Client: What surface of the target does this minibinder cover? The target is the pentacotripeptide-repeat region of a PRORP domain-containing protein from Selaginella moellendorffii.

Target: MLLTFSRSGLVAEAKQIFDAIPQHNSVSWDAMLVCYAQSGDAHSSKRLFDAMPEHDLVAWNALLAGHAQLGQPEAAAQTFDEIKMVERPDAICFVSIMTVCELEQCRECFVSMVGDFGVVARKQHYSCLVDVLGRAGHITKAMDLITNMPFEEDCVDWMCFLDACRRHSDVAHGAQGAKRLLEIDPGNSGALVVLGSMFTFGKGVKVVDQVLGK

Starting binder: NDDEDDEAARQLQRQAFELYFDDDDDNDEERRIELRILRLRFRYVQNGTLTDDEEDELEELEEELEELEQ

This is the structural model for those sequences.
Amino acid sequence: MLLTFSRSGLVAEAKQIFDAIPQHNSVSWDAMLVCYAQSGDAHSSKRLFDAMPEHDLVAWNALLAGHAQLGQPEAAAQTFDEIKMVERPDAICFVSIMTVCELEQCRECFVSMVGDFGVVARKQHYSCLVDVLGRAGHITKAMDLITNMPFEEDCVDWMCFLDACRRHSDVAHGAQGAKRLLEIDPGNSGALVVLGSMFTFGKGVKVVDQVLGK
Amino acid sequence: NDDEDDEAARQLQRQAFELYFDDDDDNDEERRIELRILRLRFRYVQNGTLTDDEEDELEELEEELEELEQ
């Protein structure tokens, strides 16, 4: 019952069941922590973490994810260092820390994850690299990564790429990303809004017409 | 076994990582070909096999890379 409500994001229902349990174990603690973290309530997740008598890797990952969600890179780095001392970071830990890294730190995290911690990189780690390359202005490398990574790209990847093109005024790559995004999801109104905000009136209208076949 | 497959996967990811962050733009075409080869080898490690189309693609890419290195 608790796991069902937790996985469905029914926070109030999960909390009610959780509070009714007379003695918690790692499963009940972790289920409620993850429920708060997935709902975006990093503050409630932190309070629950502090109330726990012991912490396993799931609990540490929830705390780390909370710091990443709040955009707290220093707190995330401190938590990650604590995880390395008492546990062994897993793929989820690395997604969280890479989400708040800048390019050089994200690069270092990827190398250590694969080389020092024996973690095979997954789709989410590649998505972090796409995002950080795009924010750093490495638009061509971000496109190369999306098209050559060993995972099927999705709308989120192209949306991150398109936003980077907007920030860096890369109209040509922006048009390519928008075309690809609309091939995956033809009804994606977010793609059209980003394109419209990205370009001056004359250029923006022409790029949208090219993407839509006009 | 799973441990050997995981180590092979990590080796391919380490090789690919160096190419993603290579600052030398003089070899962009060669880099893209190498990345495509590594993607196919990674799929082989994960699946234990390649499709006939994937095997043909890999062979073509290896030939193309060899020509660029001359």

Consultant: It covers a largely hydrophobic patch of helices and adjoining loops, with several charged side chains, using its first two helices and the loop between them. Every structure and outcome here is computed, and nothing rests on a binding measurement.

Client: What does the swap D3E in the binder's first helix do?

Consultant: The variant ranks about level with the start, which remains the incumbent, our best design so far. Neither acid makes lasting contact with the target. Binder Q13 loses its packing against target V120, at no apparent cost.

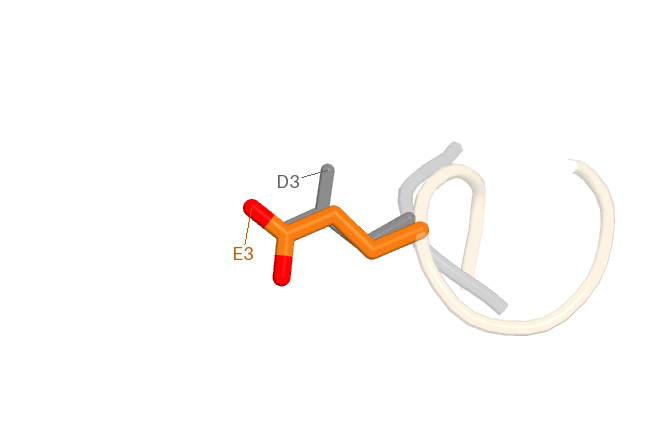
D3E, with no target residue near enough to draw; close-ups show old side chains in gray, new ones in orange and target residues in blue. In every panel, a dashed line is a polar contact in that particular model; only those that persist from model to model count as bonds in the text.

Client: And R31F, in the second helix?

Consultant: It ranks lower. R31 forms a salt bridge with target D144, which phenylalanine cannot do. That loss may be the cause, though the variant cannot be placed reliably on the target.

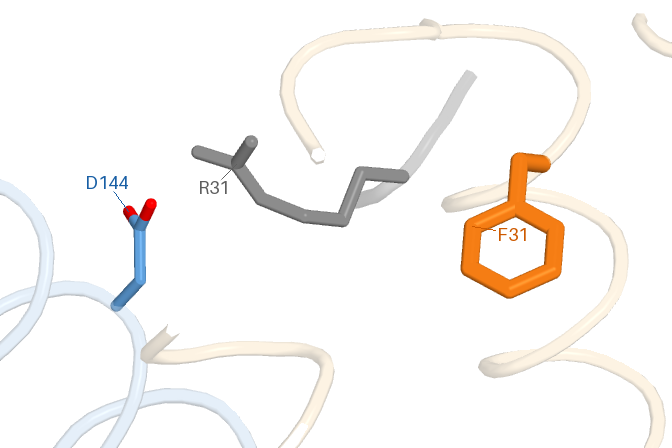
R31F laid onto the earlier design's pose, beside target D144.

Client: What about R10F in the first helix with L35A in the second?

Consultant: This variant is less likely to bind, by the model. R10 lies against target V114, G118, V119 and V120 and hydrogen-bonds to the G118 backbone, while binder L35 rests on target N148. The new binding geometry is uncertain, and either swap could be responsible.

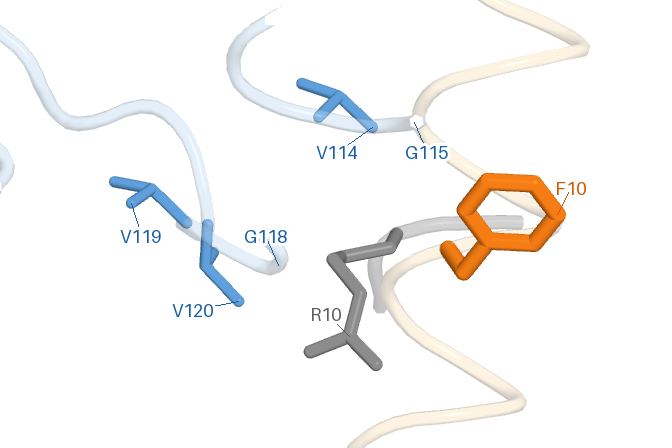
R10F laid onto the earlier design's pose, with target V114, G115, G118, V119 and V120.

Client: How do A16M and Y20I fare in the first helix?

Consultant: The modelled interface improves, making this the incumbent. A16 had no stable contact, whereas methionine reaches target M149 and P150. Binder Y20 lay against target Y126 and L145; isoleucine keeps L145, adds D144 and hydrogen-bonds through its backbone to K141.

Elsewhere, binder R10 gains a hydrogen bond to the target's V114 backbone and binder Q13 meets target Y126, while some packing on target V114 and V120 disappears. Methionine's hydrophobic reach plausibly helps, but the credit cannot be divided.

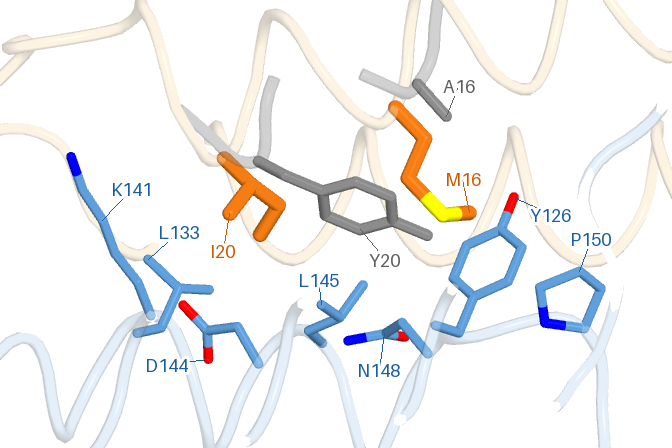
A16M and Y20I among target Y126, L133, K141, D144, L145, N148 and P150.

Client: What happens with Q13L, in the same helix?

Consultant: The modelled interface deteriorates sharply. Q13 touches target A121 and Y126 and hydrogen-bonds to the A121 backbone. Leucine's side chain cannot satisfy that polar group, which may explain why no dependable pose emerges.

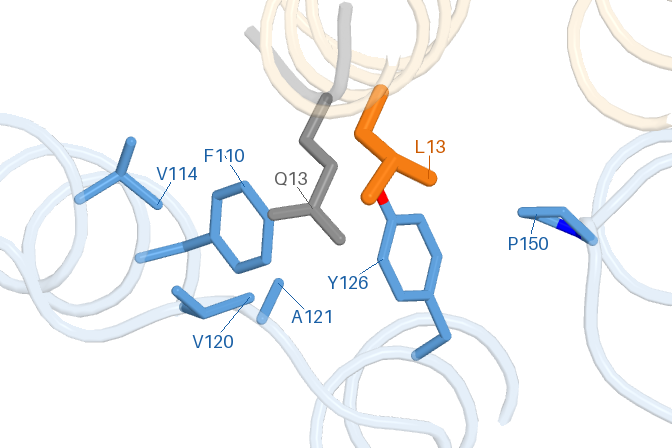
Q13L with target F110, V114, V120, A121, Y126 and P150.

Client: And D6W with F21I, toward opposite ends of that helix?

Consultant: The pair ranks far lower. D6 contacts target V120, and binder F21 nestles among target L103, R107, L129 and L133. Isoleucine may underfill that site, or tryptophan may be too bulky for its own; the variant's placement is too uncertain to say.

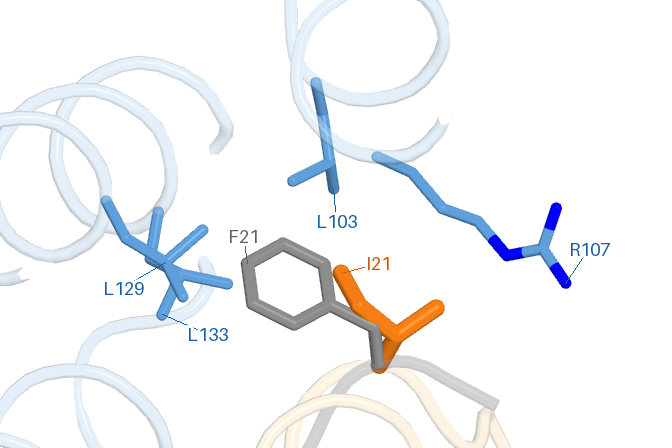
F21I with target L103, R107, L129 and L133.

Client: What of L35N and R39S in the second helix?

Consultant: They are expected to reduce affinity. Asparagine only grazes target N148, where leucine packed. Binder R39 hydrogen-bonds to the backbone of target T147 and M149; serine bonds to N148 and M149, and rests on P150 instead of N148 and M149. Thinner packing around N148 may matter, although first-helix contacts shift too.

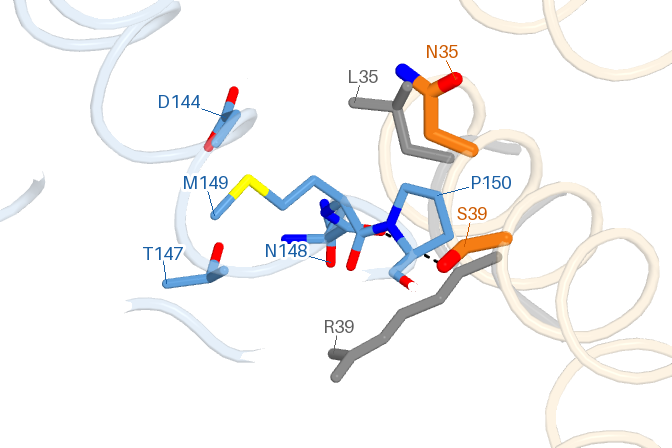
L35N and R39S with target D144, T147, N148, M149 and P150.

Client: Suppose A9K in the first helix accompanies F42Y in the second?

Consultant: That variant is superior by the score and becomes the incumbent. Lysine sits against target V120 as alanine did, and tyrosine against target P150 as phenylalanine did. These unchanged contacts do not explain the gain.

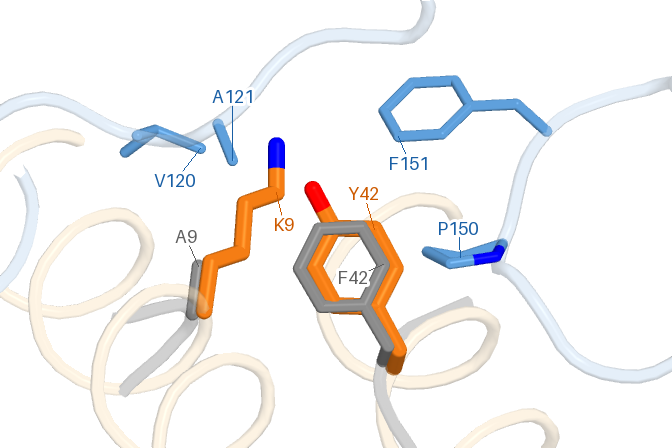
A9K and F42Y with target V120, A121, P150 and F151.

Client: What does F17V do in the first helix?

Consultant: It ranks higher and is carried forward. Phenylalanine contacted target R107, F110, V111 and L129; valine keeps only F110 and L129. However, binder Q13 now reaches target F110, and binder M16 reaches target N148. Binder D22 trades a salt bridge with target R107 for a hydrogen bond from its own backbone to target K141. Perhaps the smaller side chain lets its neighbours settle closer.

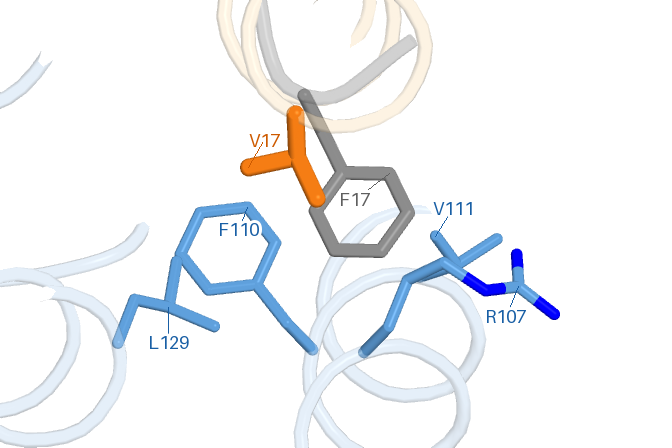
F17V with target R107, F110, V111 and L129.

Client: And D28E in the second helix with E64R in the third?

Consultant: The ranking hardly moves, so the incumbent stays. Either acid at position 28 merely brushes target T140, and position 64 has no persistent target contact with either charge.

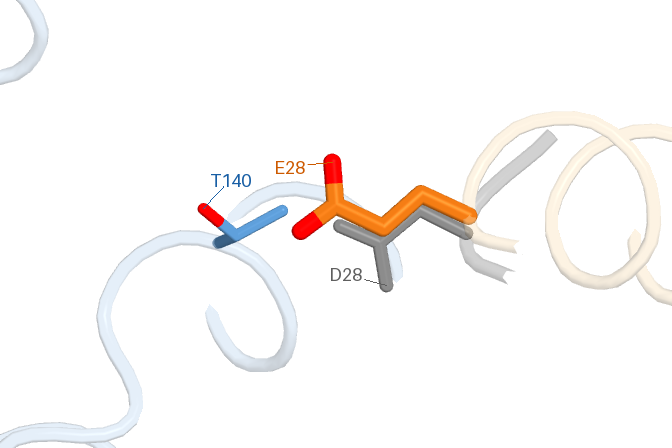
D28E beside target T140.

Client: How does Q13Y turn out?

Consultant: It is far inferior by the score. Tyrosine keeps glutamine's packing against target F110, A121 and Y126 and adds V114, V120 and P150, but loses the hydrogen bond to the A121 backbone. Binder K9 also leaves target V120. Taken with Q13L, this suggests that extra hydrophobic contact cannot replace that well-placed bond.

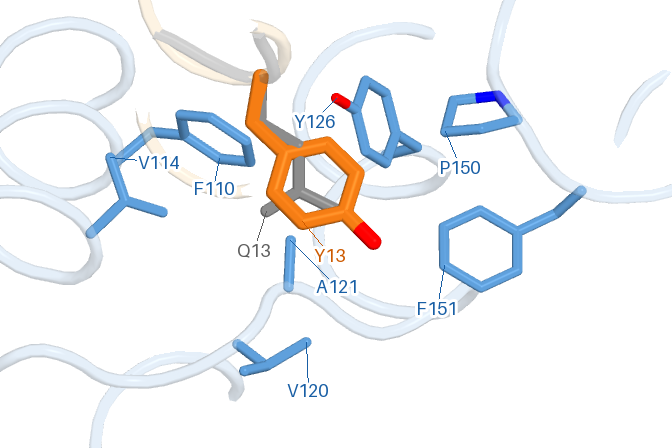
Q13Y with target F110, V114, V120, A121, Y126, P150 and F151.

Client: What about D28E alone?

Consultant: Predicted binding is essentially unchanged, and the swap is not kept. The longer acid still only skims target T140.

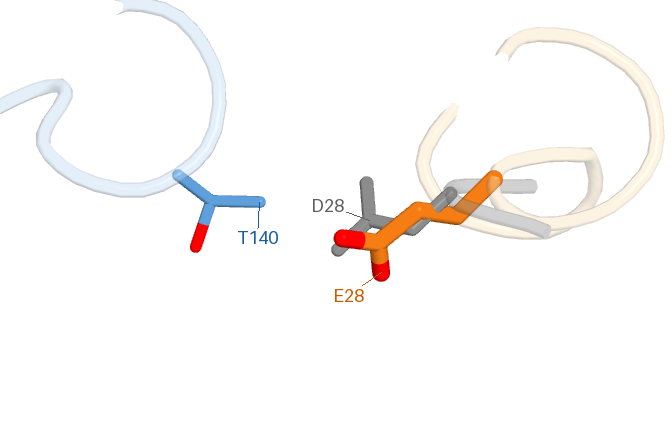
D28E as a single swap, beside target T140.

Client: And D22S, in the binder's loop?

Consultant: It roughly ties with the incumbent, which stays. Serine makes the same hydrogen bond to target K141 as aspartate. The bond uses the binder's backbone, which probably explains the tolerance.

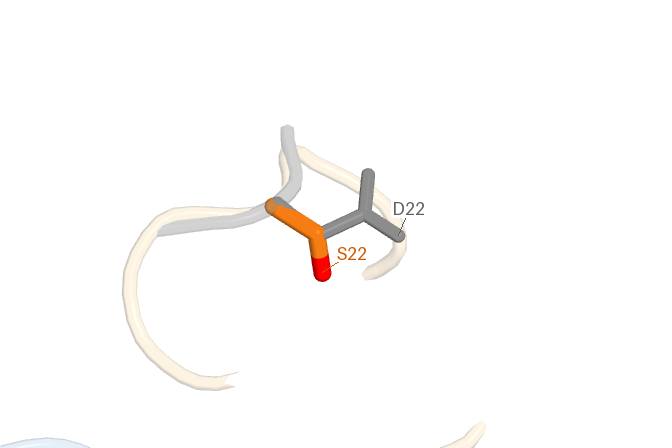
D22S, with no target residue near enough to draw.

Client: What comes of R39K with R41E in the second helix?

Consultant: The modelled interface holds about steady, and neither is adopted. Lysine, also long and positive, preserves arginine's hydrogen bond to the target's T147 backbone and its packing on N148. Position 41 has no regular target partner either way.

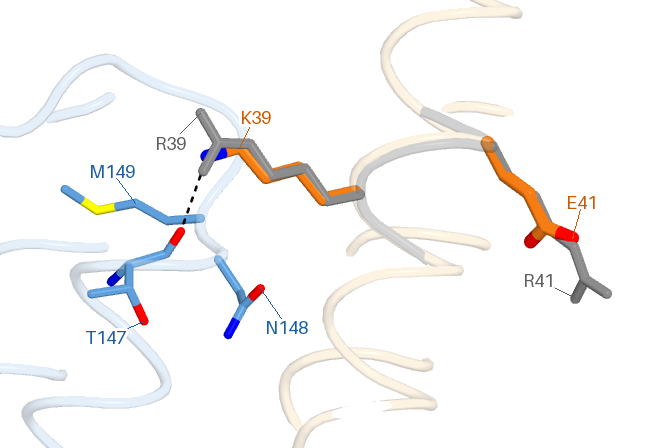
R39K and R41E with target T147, N148 and M149.

Client: And D25M in the loop with R39H?

Consultant: The variant ranks about the same, leaving the incumbent in place. Methionine gives up D25's salt bridge with target K141, but binder D23 forms one, possibly compensating. Histidine still rests on target N148, and hydrogen-bonds to the backbone of N148 and M149 instead of T147.

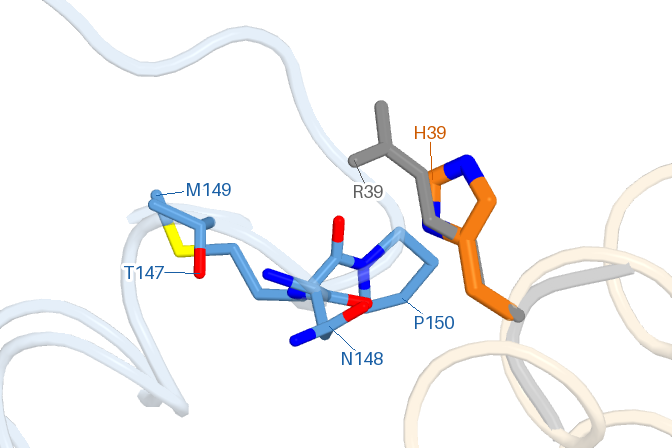
R39H with target T147, N148, M149 and P150.

Client: Which design is best overall?

Consultant: The one carrying A9K, A16M, F17V, Y20I and F42Y. It ranks far higher than the start, and its interface is predicted with confidence.

Final binder: NDDEDDEAKRQLQRQMVELIFDDDDDNDEERRIELRILRLRYRYVQNGTLTDDEEDELEELEEELEELEQ

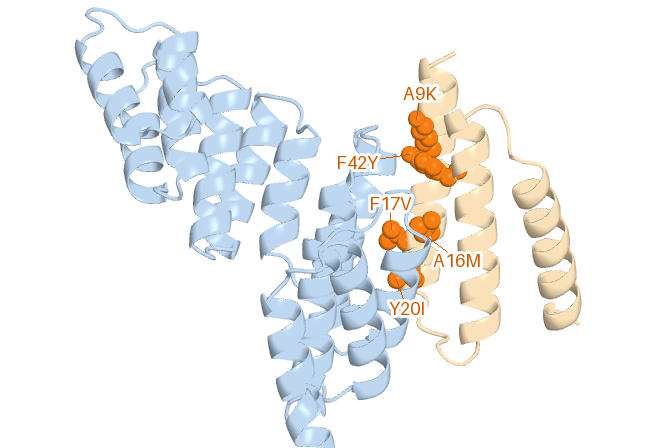
The final complex, with the target pale blue, the binder pale orange and side chains that differ from the start as orange spheres.

Client: So what does this target want from a binder?

Consultant: The predictions favor glutamine at binder position 13, bonding to the target's A121 backbone, and compact valine over phenylalanine at 17, against target F110 and L129. They also favor binder R31, which joins R32 in pairing with target D144.

Other preferences rest on paired swaps and are less certain. On the binder, hydrophobic M16 and I20 cover the region around target L145, aromatic F21 fills a leucine-rich site, and R10 and K9 lie along the loop holding target V120. Binder L35 and Y42 cover target N148 and P150, respectively. Position 39 appears to accept arginine, lysine or histidine, each combining packing on target N148 with hydrogen bonding to the target's backbone.

The predictions argue against leucine or tyrosine at 13, phenylalanine at 31, and the pairs R10F with L35A, D6W with F21I, and L35N with R39S. Overall, they favor well-fitted hydrophobic side chains that leave the polar bonds to the target's backbone and to its D144 intact.